Designing a minibinder against survivin

A tryptophan near the start of the target chain sits amid leucines and phenylalanines, forming a greasy patch with a lysine-rich stretch of helix beside it. The target is baculoviral IAP repeat-containing protein 5, or survivin, and the binder is a helical miniprotein of 66 residues.

Target sequence: MGAPSLPRAWQLYLKEHRVSTFKNWPFVNGCSCTPERMAEAGFIHCPTENEPDLAQCFFCFKELEGWEPDDNPIEEHKKHSSGCAFLSVKKQFEELTLSEFLKLDKERAKNKIAKETNSKQKEFEETAAKVRQAMEQLAALE

Starting binder: LARVMEMFGEGYGKLNERQQAKAEEYLPPAVFKAADYDFESEEDPEKSFLKTSNDIFAKVIEEDNQ

Here is the predicted structure of the unmutated complex.
């Protein structure tokens, strides 16, 4: 079941779409952090060359890696992002009213903006640190 | 919610990938406004949401024709 003509961000409210993101995920048979359980906890698979097990919550955008077979995805999500509103949602997507969905998606959009802002702030601070280091090195020549 | 999303998807799905990306730029402000909707109002929120969505789709199509 899906809503094939929806924005990607809205498709991810459906567990089956989140499950489908897990490609070459190493924890399948006999593990606690299977793709099904990862998706139930809100995660999507976001692999990179250096981080093949990187998973991100579609709602709060918290990124977690270093997964082990016995990890409980819901508990790891609560531990590292206790304020994520998705963890409090007990209804299936289809069971939400439009009002409930819009309030959730407003929160998701605010979370995305906050993550992008933090990333830009870190970028700025790293650049500023490099400039200060360069100025200190020049001053030391005197 | 499923029926509303099916109606949204009929309009959204007619857009090409470029138009869909543009529509997604306009959606967050519309969601923010709709989420703050005063439900003591007598206005039908499903109709209002779908109208706003269709206005966005028409806007991105018109911009693409320039």
């Amino acid at each position: 079941m899906g809503a094939p003509s929806l924005p990607r961000a809205w498709q991810l409210y459906l567990k089956e779409h989140r499950v489908s993101t897990f490609k070459n995920w190493p924890f399948v048979n006999g593990c606690s952090c299977t793709p099904e359980r990862m998706a139930e906890a809100g995660f999507i698979h976001c692999p990179t060359e250096n981080e093949p097990d990187l998973a991100q919550c579609f709602f709060c955008f918290k990124e977690l890696e270093g997964w082990e077979p016995d990890d409980n995805p819901i508990e790891e999500h609560k531990k590292h992002s206790s304020g994520c509103a998705f963890l409090s949602v007990k209804k299936q997507f289809e069971e939400l009213t439009l009002s409930e969905f819009l309030k959730l998606d407003k929160e998701r959009a605010k979370n995305k903006i906050a993550k992008e802002t933090n990333s830009k702030q870190k970028e700025f601070e790293e650049t500023a640190a490099k400039v200060r280091q360069a100025m200190e090195q020049l001053a030391a020549l005197e | 919610l499923a029926r509303v999303m099916e109606m949204f998807g009929e309009g959204y799905g007619k857009l090409n990938e470029r138009q869909q990306a543009k529509a997604e730029e306009y959606l967050p402000p519309a969601v923010f406004k709709a989420a703050d909707y005063d439900f003591e109002s007598e206005e039908d929120p499903e109709k209002s949401f779908l109208k706003t969505s269709n206005d966005i789709f028409a806007k991105v199509i018109e911009e693409d024709n320039q």

All structures and outcomes here are computed rather than measured, so real binding may differ. Each design makes a few swaps in the baseline, meaning the best binder so far.

1. Is this binder improved by Phe8→Leu + Phe32→Leu + Ala35→Gln? Binder Phe8 rests on target Leu6, Pro7 and Trp10, binder Phe32 on target Lys106, Ala109 and Lys110, and binder Ala35 on target Leu102 and Lys106. Prediction: It appears not; binding worsens. The binder can no longer be placed reliably. Shrinking two rings may cost hydrophobic contact, and glutamine may crowd the space that alanine fits.

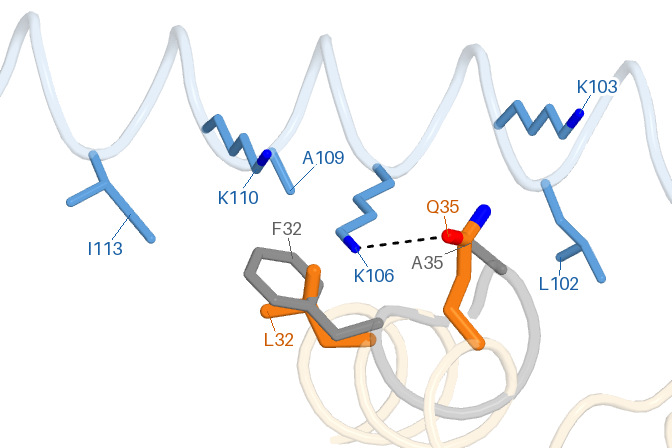
Phe32→Leu and Ala35→Gln, with old side chains in gray, new ones in orange, and target residues including Leu102, Lys106 and Lys110 in blue. Only one of the repeated predictions is pictured each time, with dashes for its possible hydrogen bonds; the description keeps to bonds found in a majority of the models.

2. Does Leu27→Val + Val31→Glu + Ala35→Asp strengthen binding? Binder Leu27 grazes target Pro7 and Trp10. Binder Val31 and Ala35 both lie against target Leu102 and Lys106, and the valine also meets target Asp105. Prediction: No, binding gets weaker. No dependable arrangement of the complex emerges. The two new carboxylates would plausibly be costly to bury against a leucine, especially with an aspartate nearby.

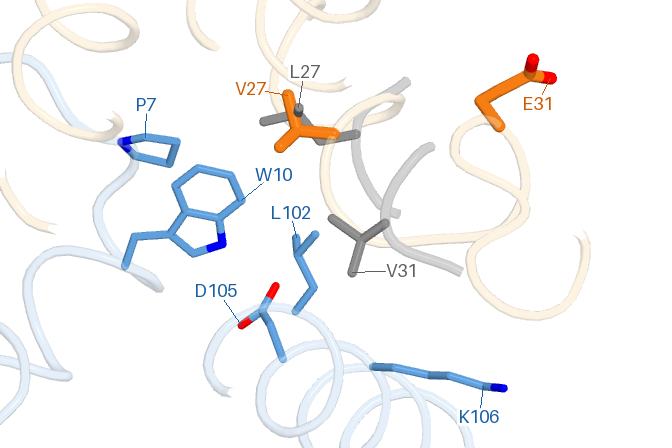
Val31→Glu and Leu27→Val, overlaid on the earlier pose beside target Pro7, Trp10, Leu102, Asp105 and Lys106.

3. Is the Lys33→Ile + Pro45→Ala variant a poorer binder than the baseline? Binder Lys33 has no lasting contact with the target, and binder Pro45 only brushes target Leu98. Prediction: No, it is a much better binder, and it becomes the baseline. The new side chains still contribute little contact, but binder Ala35 gains target Lys103, while binder Glu42 gains target Thr97 and a hydrogen bond to the backbone of target Ser99. The benefit may be indirect, perhaps because the third helix settles better without proline, though either swap could be responsible.

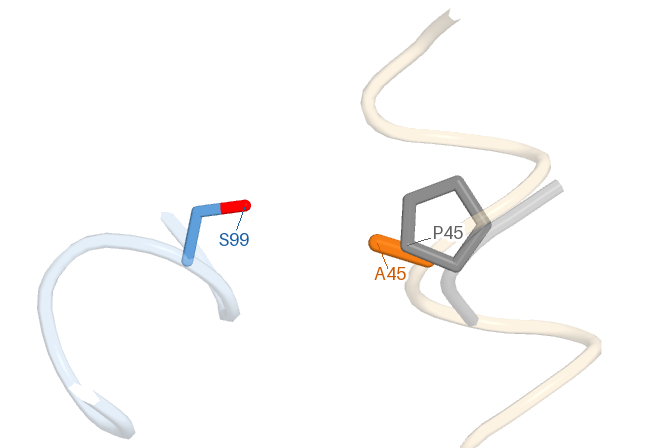
Pro45→Ala next to target Ser99.

4. How would binding shift if the binder took on Glu24→Phe + Phe49→Arg? Binder Glu24 leans on target Pro7, and binder Phe49 nestles among target Trp10, Leu98 and Leu102. Prediction: It would likely weaken greatly. The binder's position becomes uncertain. A charged arginine in the middle of the greasy patch is the natural suspect, although the other swap may contribute.

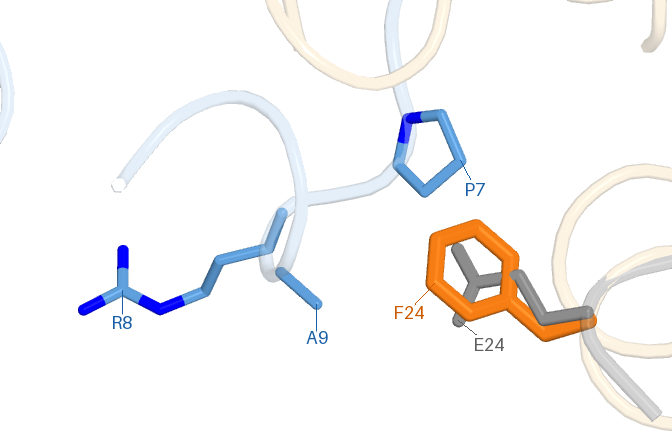
Glu24→Phe, overlaid on the earlier pose near target Pro7, Arg8 and Ala9.

5. How does Gly9→His + Phe32→Gln alter the interaction? Binder Gly9 hardly reaches target Ser5, while binder Phe32 spans target Lys106, Ala109 and Lys110. Prediction: The interaction is diminished. The histidine touches target Ser5 and forms a hydrogen bond with it, but the glutamine retains only target Lys106. Lysines have long hydrocarbon stems that a ring can cover, and an added hydrogen bond probably does not repay the loss of that cover.

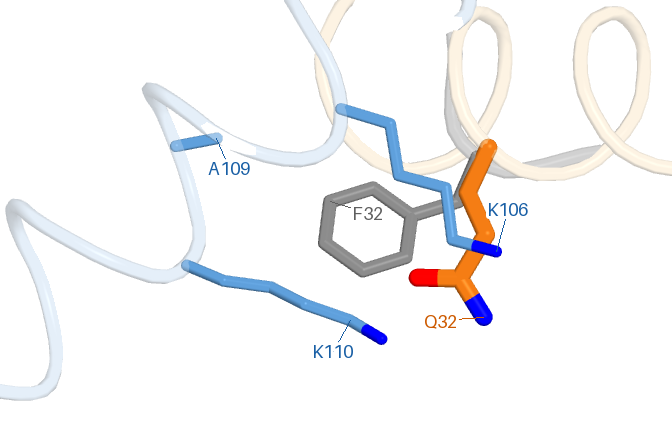
Phe32→Gln with target Lys106, Ala109 and Lys110.

6. Is Val31→Tyr + Glu42→Tyr likely to harm binding? Binder Val31 sits against target Leu102, Asp105 and Lys106. Binder Glu42 touches target Thr97 and forms hydrogen bonds to the target's Ser99 side chain and Leu98 and Ser99 backbone. Prediction: Yes, likely very harmful. Binder Tyr31 meets target Trp10 and Leu102, and binder Tyr42 keeps target Thr97 without the hydrogen bonds. Binder Val4, Met5 and Phe32 lose target Leu98, Phe93 and Ala109, respectively, which suggests that added bulk disturbs the fit across the site.

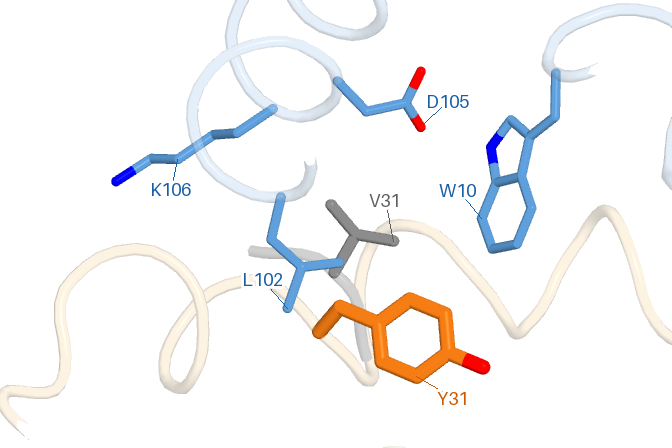
Val31→Tyr among target Trp10, Leu102, Asp105 and Lys106.

7. Is this binder improved by Met5→Asp + Val31→Lys + Phe32→Tyr? Binder Met5 reaches target Leu6, Trp10, Phe93 and Phe101, while binder Val31 and Phe32 lie along the target helix around Lys106. Prediction: It appears not; binding worsens sharply. There is no trustworthy pose to inspect. Aspartate would put a charge among aromatic rings and lysine would add another at a close contact, so either could account for the loss.

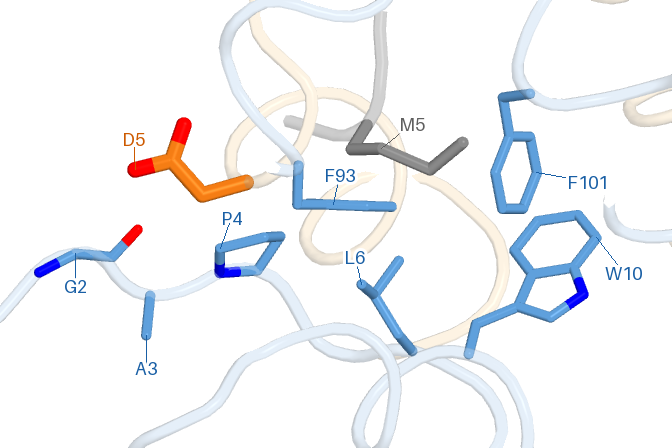
Met5→Asp, overlaid on the earlier pose with target Leu6, Trp10, Phe93 and Phe101.

8. Does Leu1→Met + Glu24→Asp + Glu42→Asp strengthen binding? Binder Leu1 contacts target Phe93, Leu96, Leu98 and Phe101. Binder Glu24 rests on target Pro7, and binder Glu42 holds the target stretch from Thr97 to Ser99. Prediction: Yes, it strengthens binding, and all three swaps enter the baseline. Methionine keeps the same partners, binder Asp24 only skims target Pro7, and binder Asp42 keeps target Thr97 but gives up the hydrogen bonds. These contacts do not explain the gain, although flexible methionine may fit its hydrophobic neighbours more closely.

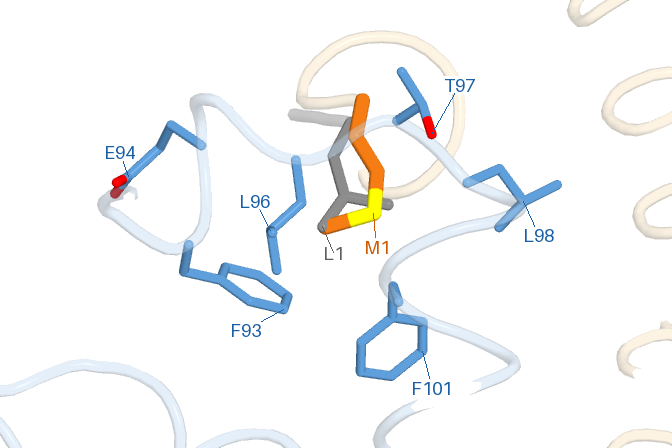
Leu1→Met beside target Phe93, Leu96, Leu98 and Phe101.

9. Is the Gly11→Lys + Asp42→Glu variant a poorer binder than the baseline? Binder Gly11 makes no consistent target contact, and binder Asp42 touches target Thr97. Prediction: No, an equivalent binder, so the baseline stays. The lysine finds no partner, glutamate recovers the hydrogen bonds to target Leu98 and Ser99, and binder Asp36 adds packing against target Lys106. The hydrogen bonds may be worth little because they replace similar ones to water.

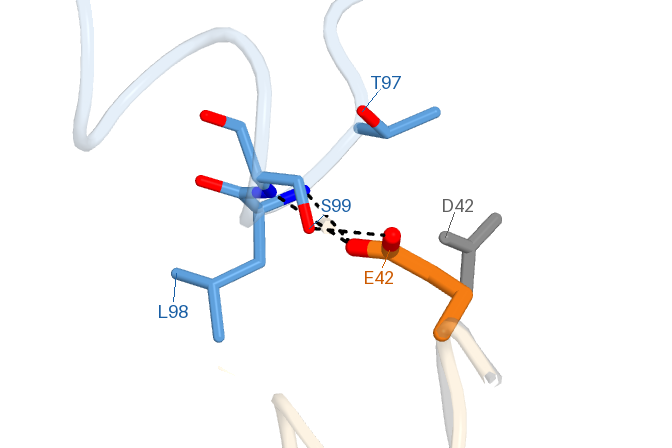
Asp42→Glu alongside target Thr97, Leu98 and Ser99.

10. How would binding shift with Ala2→Ser + Met5→Leu + Asp42→Glu? Binder Ala2 has no regular target partner, binder Met5 now touches target Leu6, Trp10 and Phe101, and binder Asp42 meets target Thr97. Prediction: It would probably not shift, and the swaps are not kept. Serine grazes target Glu94, leucine settles on target Leu6 and Phe93, and glutamate again forms its hydrogen bonds. Binder position 5 seems to accept another hydrophobic side chain of similar size.

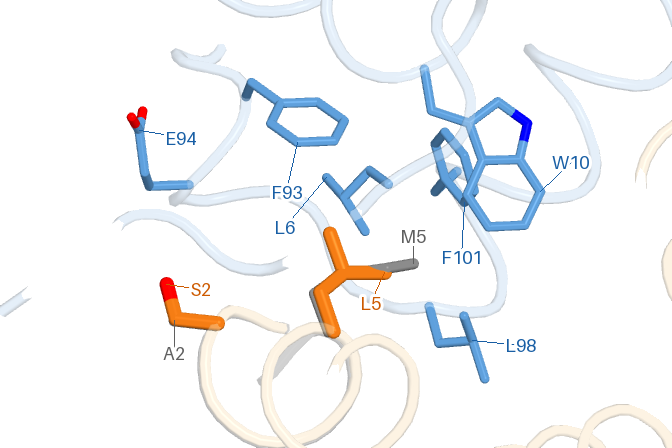
Met5→Leu and Ala2→Ser with target Leu6, Trp10, Phe93, Glu94 and Phe101.

11. What does Glu6→Trp + Asp24→Val do to the interaction? Binder Glu6 and Asp24 make only glancing contact with target Pro4 and Pro7, respectively. Prediction: It leaves the interaction essentially unaltered, and the baseline stands. Tryptophan spreads over target Gly2, Ala3 and Pro4, and valine rests on target Pro7. The tip of the target chain is probably mobile, which could be why covering it earns so little.

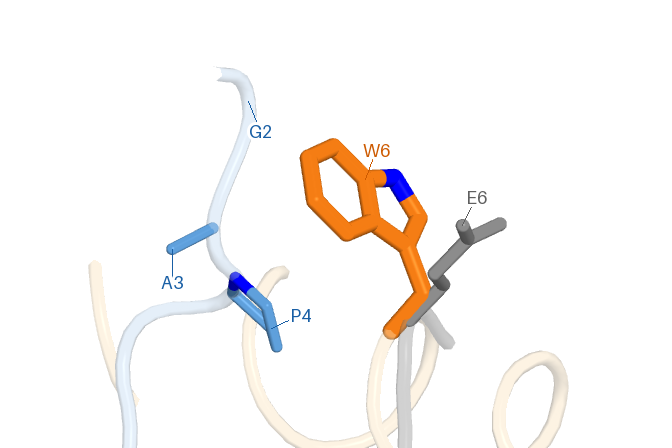
Glu6→Trp near target Gly2, Ala3 and Pro4.

12. Is Met1→Leu + Tyr12→Ser + Phe32→Trp likely to harm binding? Binder Met1 sits in the cluster around target Phe93, binder Tyr12 covers target Ser5, Leu6 and Pro7, and binder Phe32 covers target Lys106, Ala109 and Lys110. Prediction: Yes, likely very harmful. Leucine keeps the same partners, but serine offers only a hydrogen bond to the backbone of target Ser5. Tryptophan misses target Ala109, and binder Val31 loses target Lys106. Poorer packing on both flanks of the site is a reasonable explanation.

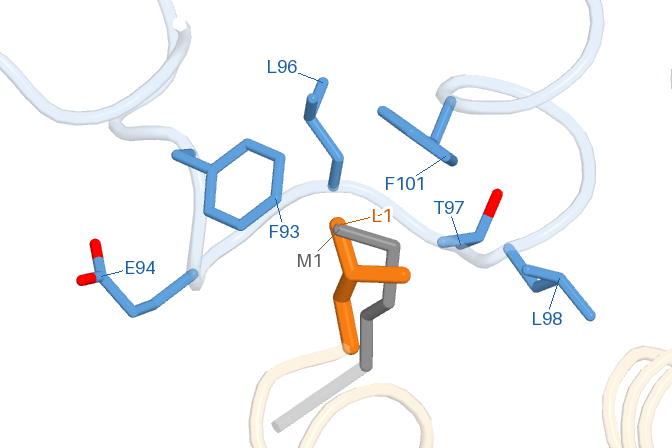
Met1→Leu with target Phe93, Leu96, Leu98 and Phe101.

13. Is this binder improved by Met1→Leu + Tyr12→Phe + Glu46→Asp? Binder Met1 touches target Phe93, Leu96, Leu98 and Phe101, binder Tyr12 lies along target Ser5 to Pro7, and binder Glu46 leans on target Leu98. Prediction: It appears not; binding worsens. Leucine retains those neighbours, phenylalanine loses target Ser5, and aspartate scarcely reaches target Leu98. Each swap is conservative, but small losses of fit may add up.

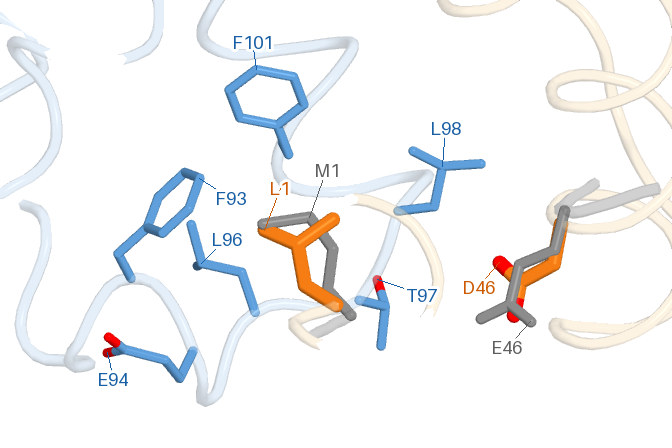
Met1→Leu and Glu46→Asp near target Phe93, Leu96, Leu98 and Phe101.

14. Does Met1→His + Val31→Lys strengthen binding? Binder Met1 occupies the hydrophobic cluster around target Phe93 and Phe101, and binder Val31 contacts target Leu102, Asp105 and Lys106. Prediction: No, binding gets much weaker. The complex has no well-defined arrangement. Both swaps put polar groups at hydrophobic contacts, and any attraction between the new lysine and target Asp105 apparently fails to compensate.

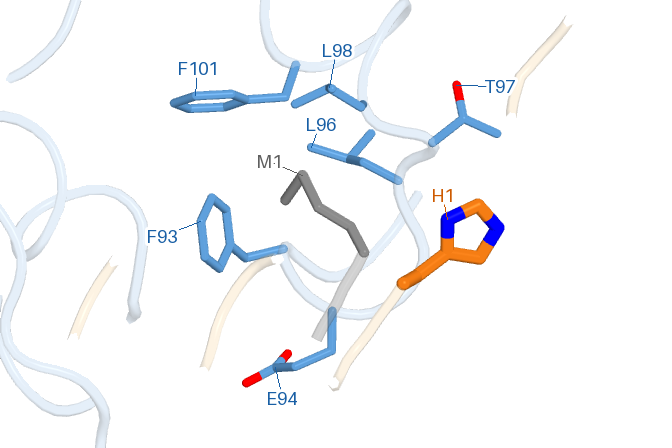
Met1→His, overlaid on the earlier pose beside target Phe93, Leu96, Leu98 and Phe101.

15. Is the Tyr12→His + Asp36→Leu variant a poorer binder than the baseline? Binder Tyr12 rests on target Ser5, Leu6 and Pro7, and binder Asp36 forms a salt bridge with target Lys106. Prediction: Yes, a far poorer binder. Histidine forms a hydrogen bond to target Ser5 but leaves target Pro7, which binder Asp24 now touches. Leucine cannot make the salt bridge, and binder Val31 and Ala35 lose target Lys106 and Lys103, respectively. The missing charge pair and the smaller ring may both matter.

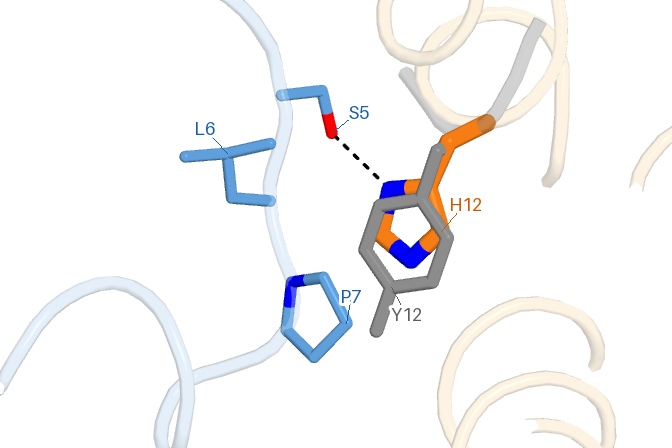
Tyr12→His against target Ser5, Leu6 and Pro7.

16. How would binding shift if the binder took on Met1→Leu + Asp24→Glu + Ala45→Gln? Binder Met1 lies in the cluster around target Phe93, binder Asp24 skims target Pro7, and binder Ala45 brushes target Leu98 and Ser99. Prediction: It would likely weaken. Leucine keeps the same partners, glutamate reaches target Pro7, and glutamine meets target Ser99 and Leu102. Binder Asp36 adds packing on target Lys106, while binder Asp42 loses target Thr97. The contacts give no clear reason, though every design that restores binder Leu1 fares worse.

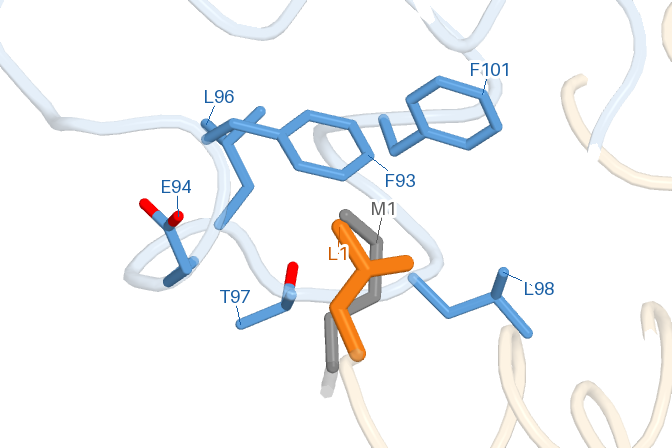
Met1→Leu among target Phe93, Leu96, Thr97, Leu98 and Phe101.

17. How does Leu27→Arg + Val31→Glu alter the interaction? Binder Leu27 lightly touches target Pro7 and Trp10, and binder Val31 fits against target Leu102, Asp105 and Lys106. Prediction: The interaction is greatly diminished. Arginine lies on target Trp10, but glutamate holds no stable contact. Binder Phe32 loses target Ala109 and Lys110, and binder Ala35 loses target Leu102. The binder's second helix seems to pull away, possibly to keep the glutamate in water.

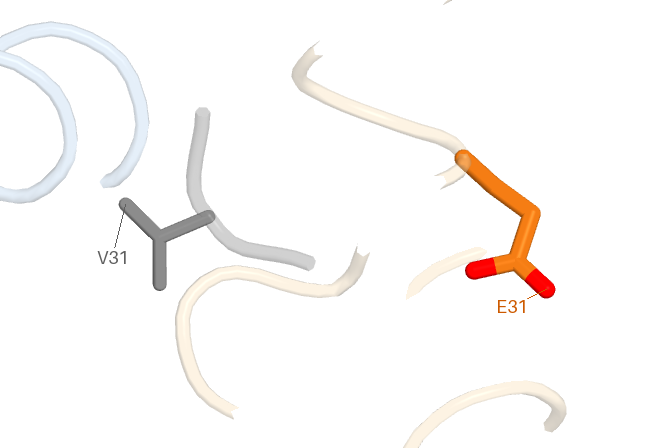
Val31→Glu, with the old binder overlaid on the new pose and no target residue near enough to draw.

The best binder overall is design 8, which carries Leu1→Met + Glu24→Asp + Lys33→Ile + Glu42→Asp + Pro45→Ala. It is predicted to bind far better than the starting binder, and its interface is modelled with confidence.

Final binder: MARVMEMFGEGYGKLNERQQAKADEYLPPAVFIAADYDFESDEDAEKSFLKTSNDIFAKVIEEDNQ

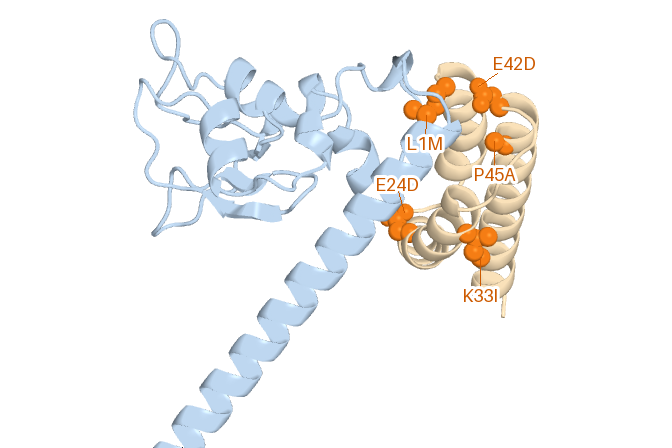
The whole final complex, with the target in pale blue, the binder in pale orange and side chains that differ from the start as orange spheres.

The predictions favor a binder that covers the target's greasy patch with hydrophobic side chains. Binder Met5, Phe8 and Phe49 surround target Trp10, and binder Tyr12 lays a large ring over the neighbouring loop. Leucine appears tolerable at binder position 5. Methionine seems preferable at binder position 1, though no design tests it alone.

Along the target helix, the predictions favor the binder's compact Val31, aromatic Phe32 and small Ala35, with Asp36 pairing with target Lys106. They also favor binder Ile33 and Ala45 together, which bring the largest gain while hardly touching the target.

The changes to avoid, each seen only alongside other swaps, are charges at binder positions 5, 31, 35 and 49, bulk at 31, and replacement of the rings at 8, 12 and 32 or the acid at 36. Extra hydrogen bonds or packing at the rim bring little predicted benefit, so the close hydrophobic fit comes first.